# Side Chains at the Interface of a Nanobody and a RelE/StbE Toxin

The target was a type II toxin-antitoxin mRNA interferase toxin of the RelE/StbE family, from Levilactobacillus: MTYGRIWIMRIKSSPLFSRQYKRLEKKHFPVKLIQPAVTAIVIQDKLALRRLHDHALHNNWAGFRELHPAGKLDNWIMIYNIIEDDGLVLTLVQTGDHKNVLGI

The starting binder was a 120-residue nanobody: EVQLAESGGGLVEPGGSLRLSCAASGRTSSILFMGWGRQAPGKQRELVATIKTDGSTHYVDSVKGRFTISRDNAKNTVYLQMNSLKPEDTAVYYCNAFWELGPLDSEFSWGQGTQVTVSS

Co-folded model of the target and the binder:
């Protein structure tokens, strides 16, 4: 049993994530859905994260997680990790079409 | 920026109640959610409860059924009603606000904390 959850103290976006976000916005993706997904991570809302299909990545991406901001299994993903660096830090790593992010 | 002022901490007996208040000022229209964390000596800050602007709430399991977060949107103030208090609830309680400067530019503000001590 876990007593209490460690609070995320900082949030960072990578320069790559910021560029990808702007590209999706220009393509008229509903990028405003990213903020509710970030909120779900920050408050550790397990039910919301399940609806976003949040899951761990493997192999070259071990230690990272992905979710689908639109709440369905489409090609649009967001990749993030949470690391310990004087408290927990949420880093938004990449977002976009599964092919463009994961290189398929 | 968003500034926060907490109040309402104190010393109570086990089984007692306290109500914490936190007033937000500054860029309050940019607030996405407000909430409470707590930190006991030698431990990291624990999530306790959050409330979004739409009124939806989230609680850590250890306080469900005992603590209630509520919000007065007109005053930009959140409250934490803490009932059935236990010695393990002893901590400094911190108010927070998660707010945005722009797209993907979101930050936490934290208050200075208010001590809650549950002891006989």
């Amino acid at each position: 049993m876990t007593y209490g959850r460690i609070w995320i103290m900082r949030i960072k976006s990578s320069p790559l994530f910021s560029r990808q976000y702007k590209r999706l916005e220009k393509k008229h993706f509903p990028v405003k859905l990213i903020q509710p997904a970030v909120t779900a991570i920050v408050i550790q809302d397990k039910l919301a994260l399940r609806r976003l299909h949040d899951h761990a990545l493997h192999n070259n991406w071990a230690g990272f997680r992905e979710l689908h901001p639109a709440g369905k299994l489409d090609n649009w993903i967001m990749i993030y990790n949470i690391i310990e660096d004087d408290g927990l830090v949420l880093t938004l790593v990449q977002t976009g079409d599964h092919k463009n992010v994961l290189g398929i | 920026e968003v500034q926060l002022a907490e109040s309402g901490g104190g010393l109570v007996e086990p089984g007692g109640s306290l109500r914490l208040s936190c007033a937000a000022s500054g860029r309050t229209s940019s607030i996405l959610f407000m909430g409470w964390g707590r930190q006991a000596p030698g431990k990291q800050r624990e999530l306790v409860a959050t409330i979004k602007t739409d009124g939806s709430t989230h609680y850590v399991d250890s306080v469900k059924g005992r603590f209630t977060i509520s919000r007065d949107n007109a005053k930009n103030t959140v409250y934490l009603q803490m009932n059935s208090l236990k010695p393990e609830d002893t901590a400094v309680y911190y108010c927070n606000a998660f707010w945005e400067l722009g797209p993907l530019d979101s930050e936490f503000s934290w208050g200075q904390g208010t001590q809650v001590t549950v002891s006989s």

The target site comprised an N-terminal loop and strand, running through Trp7 and Ile11, and helical surfaces bearing Phe17, Tyr21, Gln35, Val42 and Ile43. The nanobody, numbered sequentially, met it with both CDR and framework residues.

All structures and binding outcomes were computed, not measured. Each candidate carried replacements in the binder and was compared with the reference, the best design up to that point.

## 1. Positions 32 and 98

Changing leucine 32 to serine and phenylalanine 98 to tyrosine compromised predicted affinity. In the reference, CDR1's Leu32 lay against target Gln35 and CDR3's Phe98 against target Ile11. Both replacements added polarity, but no reliable complex emerged to explain the loss.

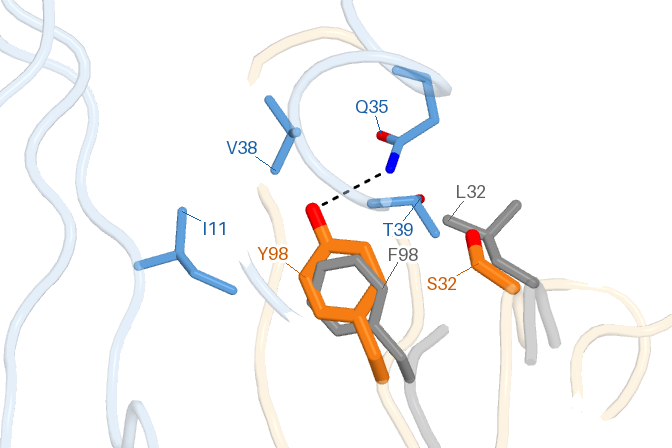
Leucine 32 to serine and phenylalanine 98 to tyrosine near target Ile11 and Gln35, with old side chains gray, new ones orange and target residues blue. Here and below, any dashes link polar atoms that lie close in one sampled model; the text counts only contacts that most of the models share.

## 2. Positions 58 and 98

Introduced together, histidine 58 to lysine and phenylalanine 98 to leucine gave weaker predicted binding. In CDR2, His58 had hydrogen-bonded to the target backbone at Ile43 and Gln44; lysine only rested against target Asp45. The smaller Leu98 just grazed target Ile11, and binder Arg45 lost its backbone bond to target Trp7.

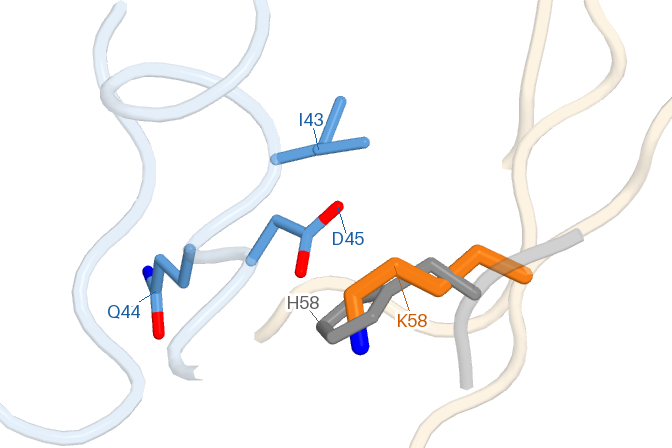
Histidine 58 to lysine, with target Ile43, Gln44 and Asp45.

## 3. Positions 32 and 100

With leucine 32 to lysine and glutamate 100 to arginine, the target was expected to find the binder a looser partner. Lys32 still lay against target Gln35, while Arg100 in CDR3 lost glutamate's marginal contact there. These small differences did not clearly explain the result.

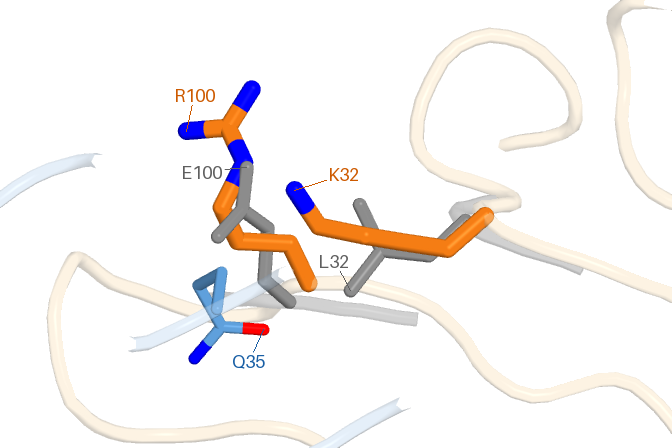
Leucine 32 to lysine and glutamate 100 to arginine, with target Gln35.

## 4. Positions 104 and 106

The CDR3 replacements leucine 104 to glutamine and serine 106 to tyrosine greatly boosted predicted affinity. Ser106 had only hydrogen-bonded to target Gln35, whereas tyrosine packed against target Ile11, Gln35, Val38 and Leu92, plausibly covering a hydrophobic patch too broad for serine. Gln104 kept contact with target Phe17 and Tyr21 and added a backbone hydrogen bond to target Ser13. Binder Glu100 also gained a bond to target Gln35. This candidate became the reference.

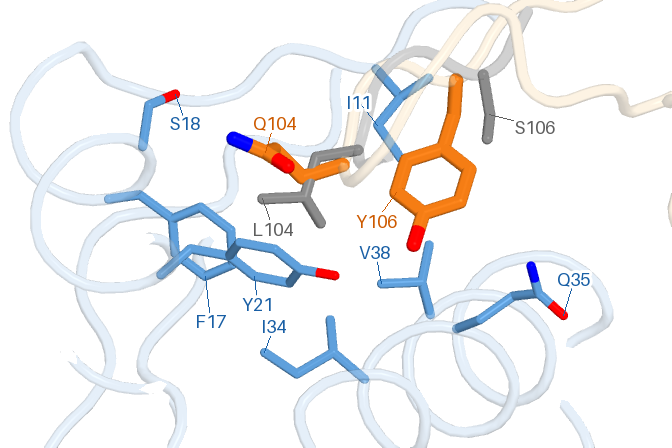
Leucine 104 to glutamine and serine 106 to tyrosine, with target Ile11, Phe17, Tyr21, Gln35 and Val38.

## 5. Positions 35 and 98

Introducing glycine 35 to alanine and phenylalanine 98 to threonine gave much lower computed affinity. Ala35 in CDR1 gained packing on target Trp7, but Thr98 lost the ring's contacts with target Ile11, Val38 and Val42. Threonine was probably too short and polar for that surface.

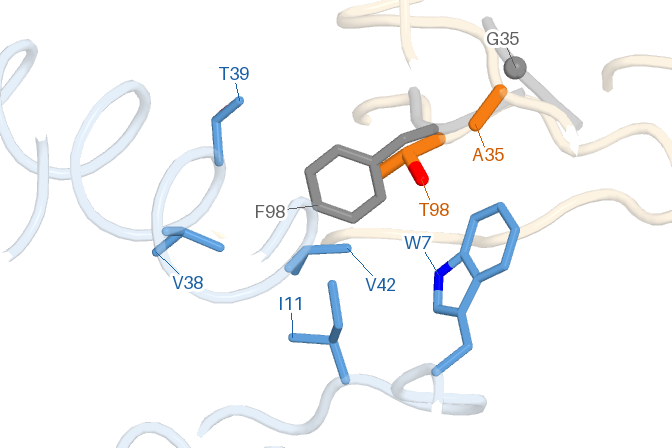
Glycine 35 to alanine and phenylalanine 98 to threonine, with target Trp7, Ile11, Val38 and Val42.

## 6. Positions 50 and 106

Given threonine 50 to glycine and tyrosine 106 to glutamine, the binder was predicted to be a far looser partner. Gly50 in CDR2 gave up packing on target Trp7 and Ile43. Gln106 hydrogen-bonded to target Ile11 and Gln35 but left Val38 and Leu92, and the binder shifted. The new polar bonds apparently could not compensate for lost packing.

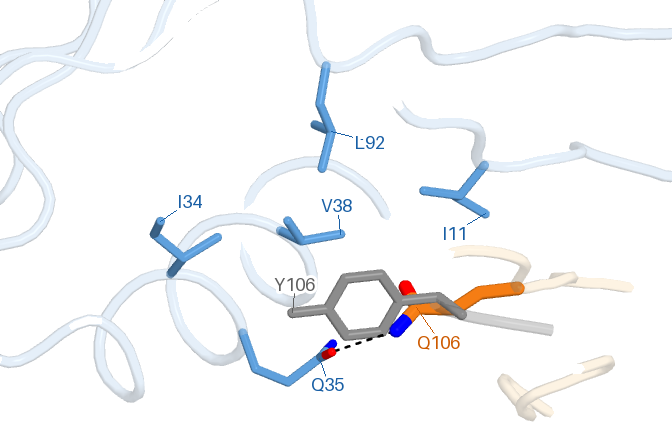
Tyrosine 106 to glutamine, with target Ile11, Gln35, Val38 and Leu92.

## 7. Positions 32 and 35

Changing leucine 32 to tryptophan and glycine 35 to alanine sharply reduced predicted affinity. Trp32 added a hydrogen bond to target Gln35, and Ala35 met target Trp7. However, binder Phe33 and Thr50 both lost Trp7, suggesting that the added bulk disturbed neighbouring contacts.

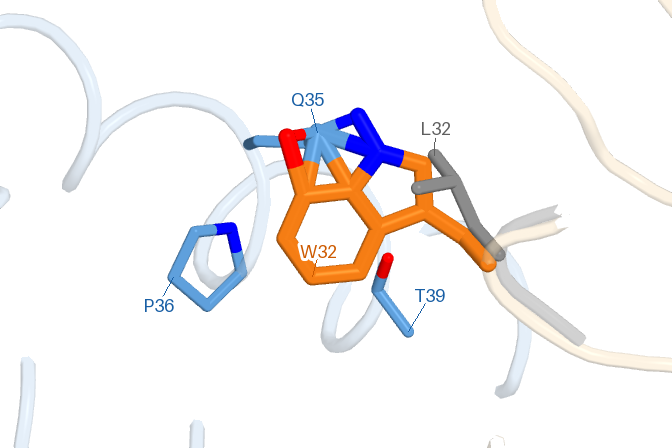
Leucine 32 to tryptophan, with target Gln35, Pro36 and Thr39.

## 8. Positions 33 and 104

Introduced together, phenylalanine 33 to leucine and glutamine 104 to leucine gave improved predicted affinity. The restored Leu104 gave up the bond to target Ser13 but packed on target Phe17, Ser18 and Tyr21, an aromatic surface suited to a nonpolar chain. Leu33 kept target Ile43 while losing Trp7, Thr39 and Val42, and binder Phe98 exchanged target Val38 for Thr39.

This candidate became the reference. Since glutamine proved dispensable, Tyr106 was the likelier source of the earlier gain.

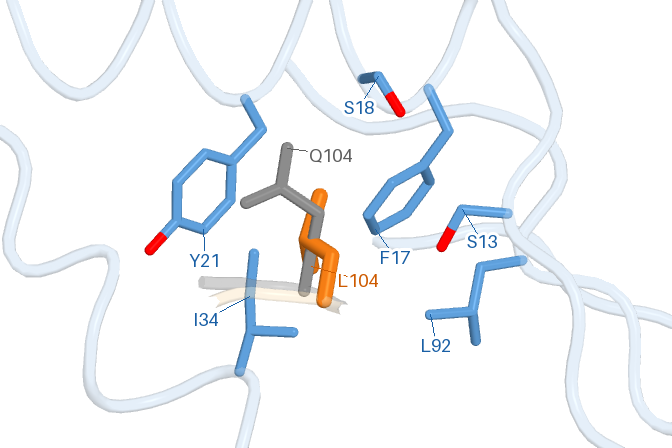
Glutamine 104 to leucine, with target Ser13, Phe17, Ser18 and Tyr21.

## 9. Positions 52 and 58

With lysine 52 to phenylalanine and histidine 58 to lysine in CDR2, the target was expected to find a much looser partner. Phe52 turned marginal contacts into packing on target Thr39 and Ile43, and Lys58 formed a salt bridge with target Asp45. Losses in the framework may have outweighed these gains: binder Gln44 left target Ile6 and Glu84, and binder Arg45 lost its backbone bond to target Trp7.

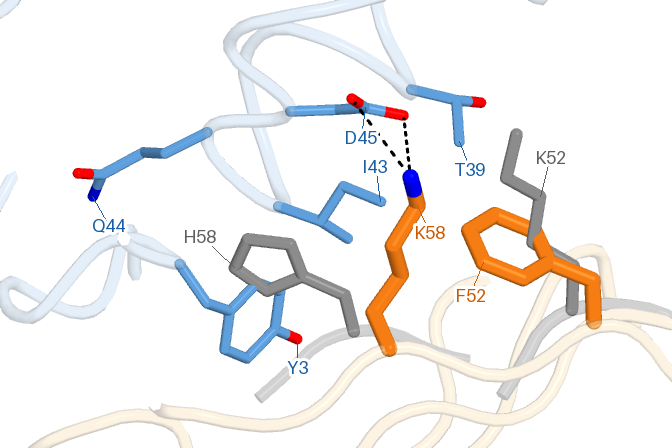
Lysine 52 to phenylalanine and histidine 58 to lysine, with target Thr39, Ile43 and Asp45.

## 10. Positions 50 and 98

The replacements threonine 50 to valine and phenylalanine 98 to isoleucine weakened predicted binding. Val50 preserved packing on target Trp7 and Ile43. Ile98 held target Val42 but lost Ile11 and Thr39, suggesting that hydrophobicity without the ring's reach was insufficient.

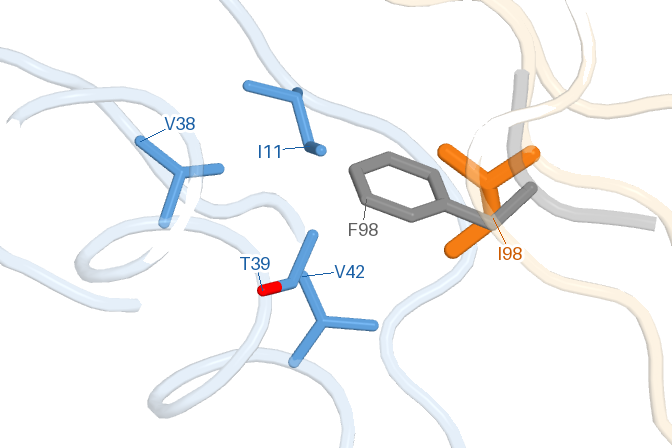
Phenylalanine 98 to isoleucine, with target Ile11, Thr39 and Val42.

## 11. Positions 32, 35, 100 and 108

Introducing leucine 32 to tryptophan, glycine 35 to threonine, glutamate 100 to lysine and phenylalanine 108 to tyrosine lowered computed affinity. Trp32 broadened its contacts, Thr35 only skimmed target Trp7, and Lys100 kept the bond to target Gln35. In CDR3, Phe108 had covered target Ile8 through Ile11 and Val42; tyrosine retained only Arg10, perhaps because its hydroxyl suited that mostly nonpolar surface poorly.

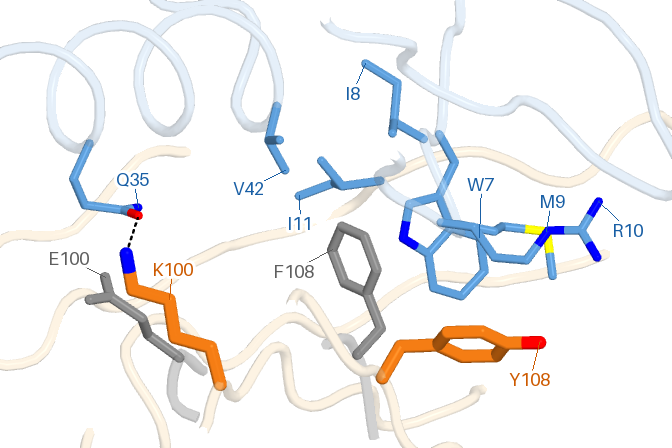
Glutamate 100 to lysine and phenylalanine 108 to tyrosine, with target Ile8, Arg10, Gln35 and Val42.

## 12. Positions 104 and 106

Given leucine 104 to isoleucine and tyrosine 106 to lysine, the binder became a far looser partner in the prediction. Ile104 kept leucine's contacts and added target Lys22. Lys106 held target Ile11 but lost Gln35 and Val38, so the flexible, charged chain seemed a poor substitute for a ring.

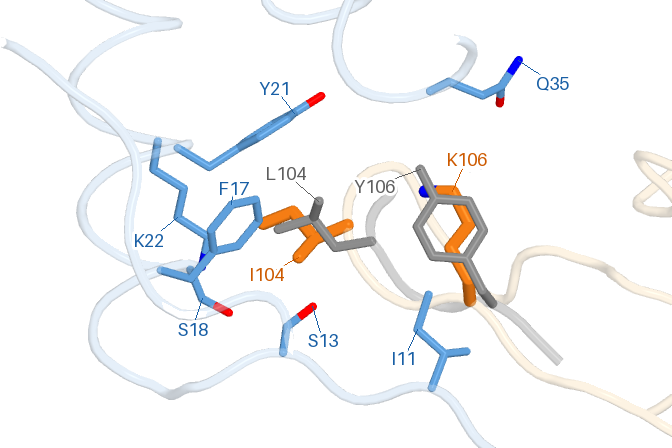
Leucine 104 to isoleucine and tyrosine 106 to lysine, with target Ile11, Tyr21, Lys22 and Gln35.

## 13. Positions 96, 98, 100 and 106

Changing asparagine 96 to arginine, phenylalanine 98 to tyrosine, glutamate 100 to arginine and tyrosine 106 to lysine severely compromised predicted affinity. Arg96 added a bond to the backbone of target Ile8, and Arg100 kept the one to target Gln35. But Tyr98 lost target Thr39, Lys106 lost target Ile11 and Val38, and framework contacts again gave way. No single cause was isolated.

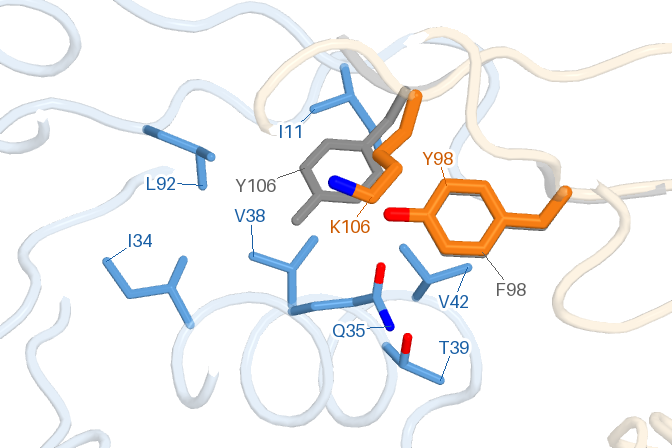
Phenylalanine 98 to tyrosine and tyrosine 106 to lysine, with target Ile11, Val38 and Thr39.

## 14. Positions 104 and 106

Introduced together, leucine 104 to arginine and tyrosine 106 to histidine gave much weaker modelled binding. Arg104 bonded to target Ser13 but left Phe17 and approached Lys22, a likely source of repulsion. The smaller His106 ring retained only target Ile11, and the binder moved.

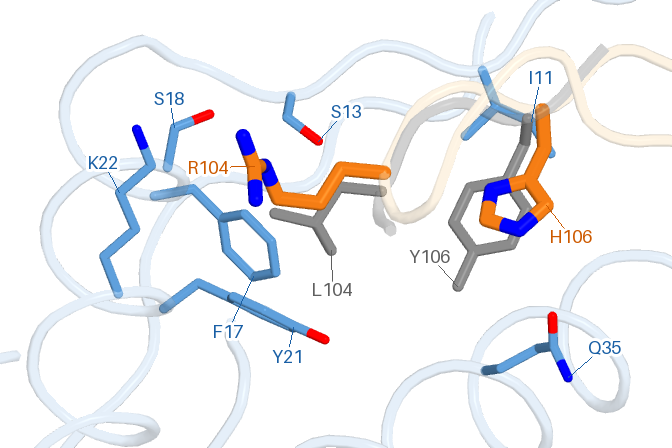
Leucine 104 to arginine and tyrosine 106 to histidine, with target Ile11, Ser13, Phe17 and Lys22.

## 15. Positions 58, 100, 103 and 107

With histidine 58 to lysine, glutamate 100 to arginine, proline 103 to glutamate and glutamate 107 to isoleucine, the target was expected to find a tighter partner. Lys58 formed a salt bridge with target Asp45, and Arg100 kept the bond to target Gln35. Glu103 added a hydrogen bond to target Tyr21, which proline had only packed against, despite the like charge of target Glu25 nearby. Ile107 packed on target Ile8 and Arg10, where glutamate had made no lasting contact.

The binder shifted, and its Arg45 traded the backbone bond to target Trp7 for bonds to the target backbone at Gly4 and Ile6. This candidate became the reference. Lys58 and Arg100 had also appeared in losing candidates, so context mattered and no replacement could be credited alone.

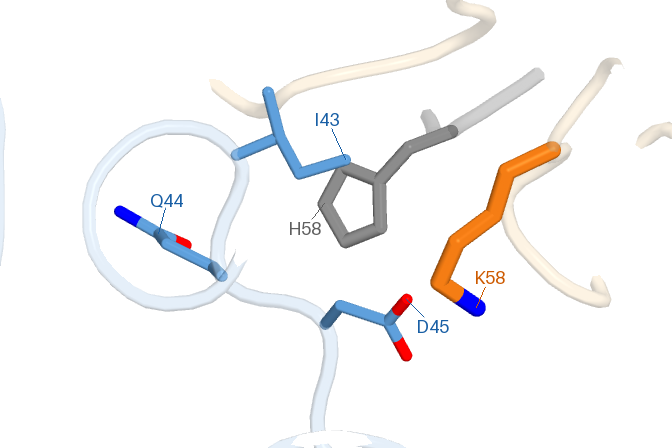
Histidine 58 to lysine, with target Ile43, Gln44 and Asp45.

## 16. Positions 33, 98, 103 and 108

The replacements leucine 33 to isoleucine, phenylalanine 98 to arginine, glutamate 103 to phenylalanine and phenylalanine 108 to tyrosine greatly reduced predicted affinity. The binder's placement was too uncertain to assign contacts. Both original phenylalanines had touched target Val42, where a charge or hydroxyl may have been unwelcome.

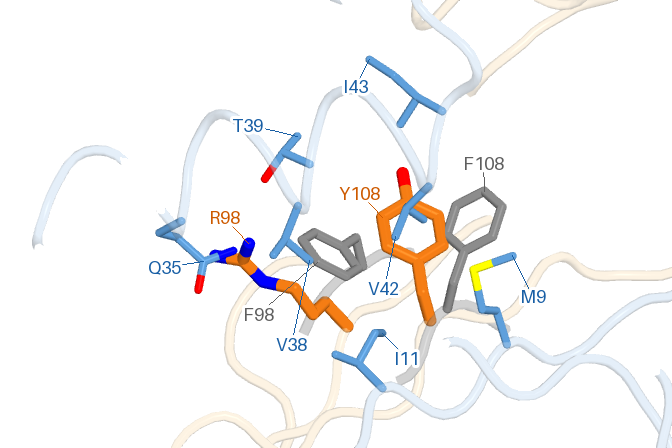
Phenylalanine 98 to arginine and phenylalanine 108 to tyrosine, with target Met9, Thr39 and Val42.

## 17. Positions 52 and 102

Introducing lysine 52 to phenylalanine and glycine 102 to alanine left predicted affinity about the same. Phe52 gained target Ile43 as binder Thr50 lost it, possibly an even exchange. Position 102 stayed clear of the target, and new bonds from binder Asp105 to target Ser13 brought no evident benefit. The reference was kept.

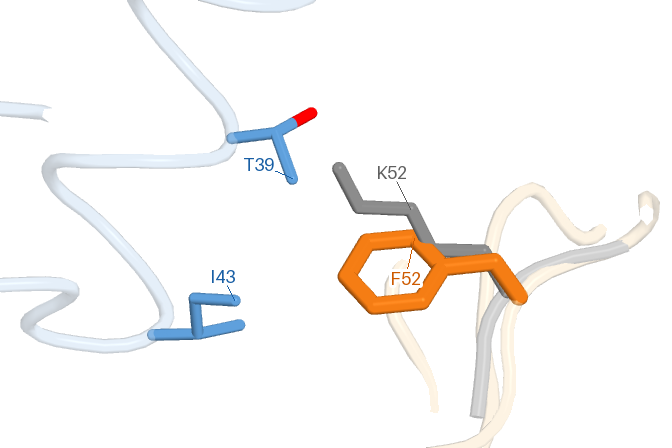
Lysine 52 to phenylalanine, with target Thr39 and Ile43.

## 18. Positions 104 and 107

Given leucine 104 to phenylalanine and isoleucine 107 to tyrosine, the binder was predicted to be a much looser partner. Phe104 extended its packing to target Ser18 and Lys22, but Tyr107 lost target Ile8 and Arg10. The binder shifted and its Arg45 released target Gly4 and Ile6, suggesting that the larger rings were hard to accommodate together.

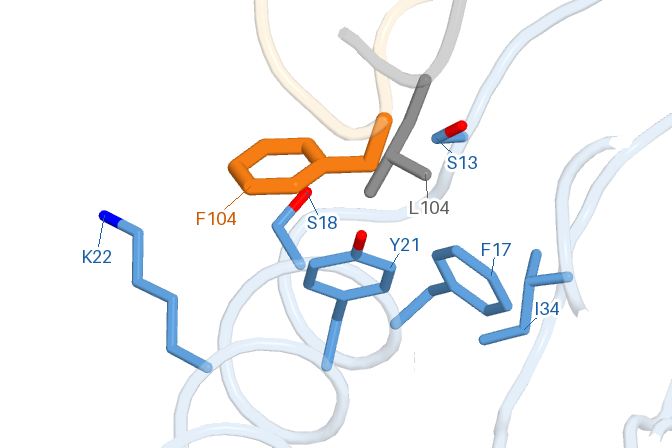
Leucine 104 to phenylalanine, with target Phe17, Ser18, Tyr21 and Lys22.

## 19. Positions 106 and 108

Changing tyrosine 106 to leucine and phenylalanine 108 to valine sharply lowered predicted affinity. Tyr106 had packed on target Ile11, Gln35 and Val38, and Phe108 on target Tyr3 and Val42, while their backbones bonded to the target strand. Smaller chains may have underfilled these surfaces, but no dependable complex was obtained.

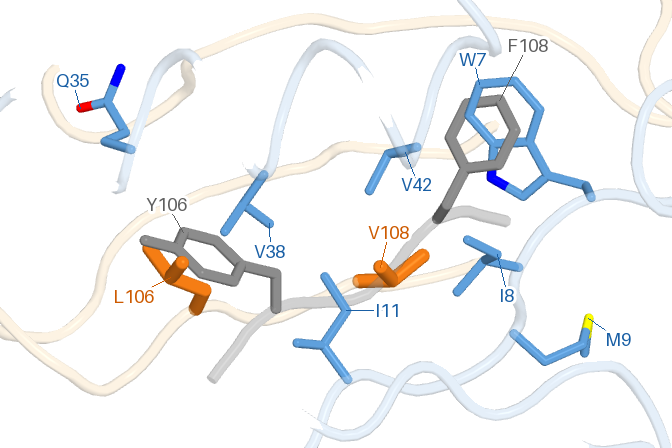
Tyrosine 106 to leucine and phenylalanine 108 to valine, with target Met9, Ile11, Val38 and Val42.

## What the target wanted

The best design was candidate 15: EVQLAESGGGLVEPGGSLRLSCAASGRTSSILLMGWGRQAPGKQRELVATIKTDGSTKYVDSVKGRFTISRDNAKNTVYLQMNSLKPEDTAVYYCNAFWRLGELDYIFSWGQGTQVTVSS

It differed from the start at Leu33, Lys58, Arg100, Glu103, Tyr106 and Ile107, and was predicted to bind far better, with a confidently modelled interface.

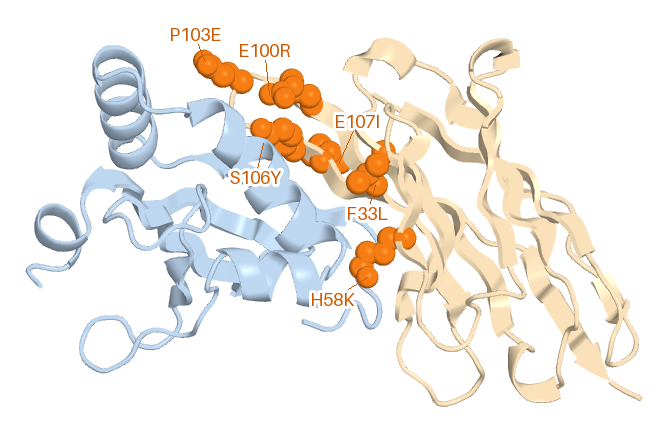
The final complex, with the target pale blue, the binder pale orange and side chains differing from the start as orange spheres.

The predictions favored an aromatic core in the binder's CDR3: Phe98 against target Thr39 and Val42, Tyr106 against target Ile11, Gln35 and Val38, and Phe108 against target Tyr3 and Val42. Binder residues 106, 108 and 110 also made backbone bonds to target Ile11, Met9 and Trp7, respectively.

Around that core, they favored medium aliphatic chains: Leu104 on target Phe17 and Tyr21, Ile107 on target Ile8 and Arg10, Leu32 on target Gln35, and Leu33 on target Ile43. Polar partners completed the interface, with Lys58 at target Asp45, Arg100 at target Gln35, Glu103 at target Tyr21, and framework Arg45 along the target's N-terminal backbone.

Because replacements always came in groups, the cautions remained inferences. The predictions argued against shrinking the core rings or making them more polar, enlarging binder Gly35, placing positive charge near target Lys22, and gaining hydrogen bonds at the expense of core packing.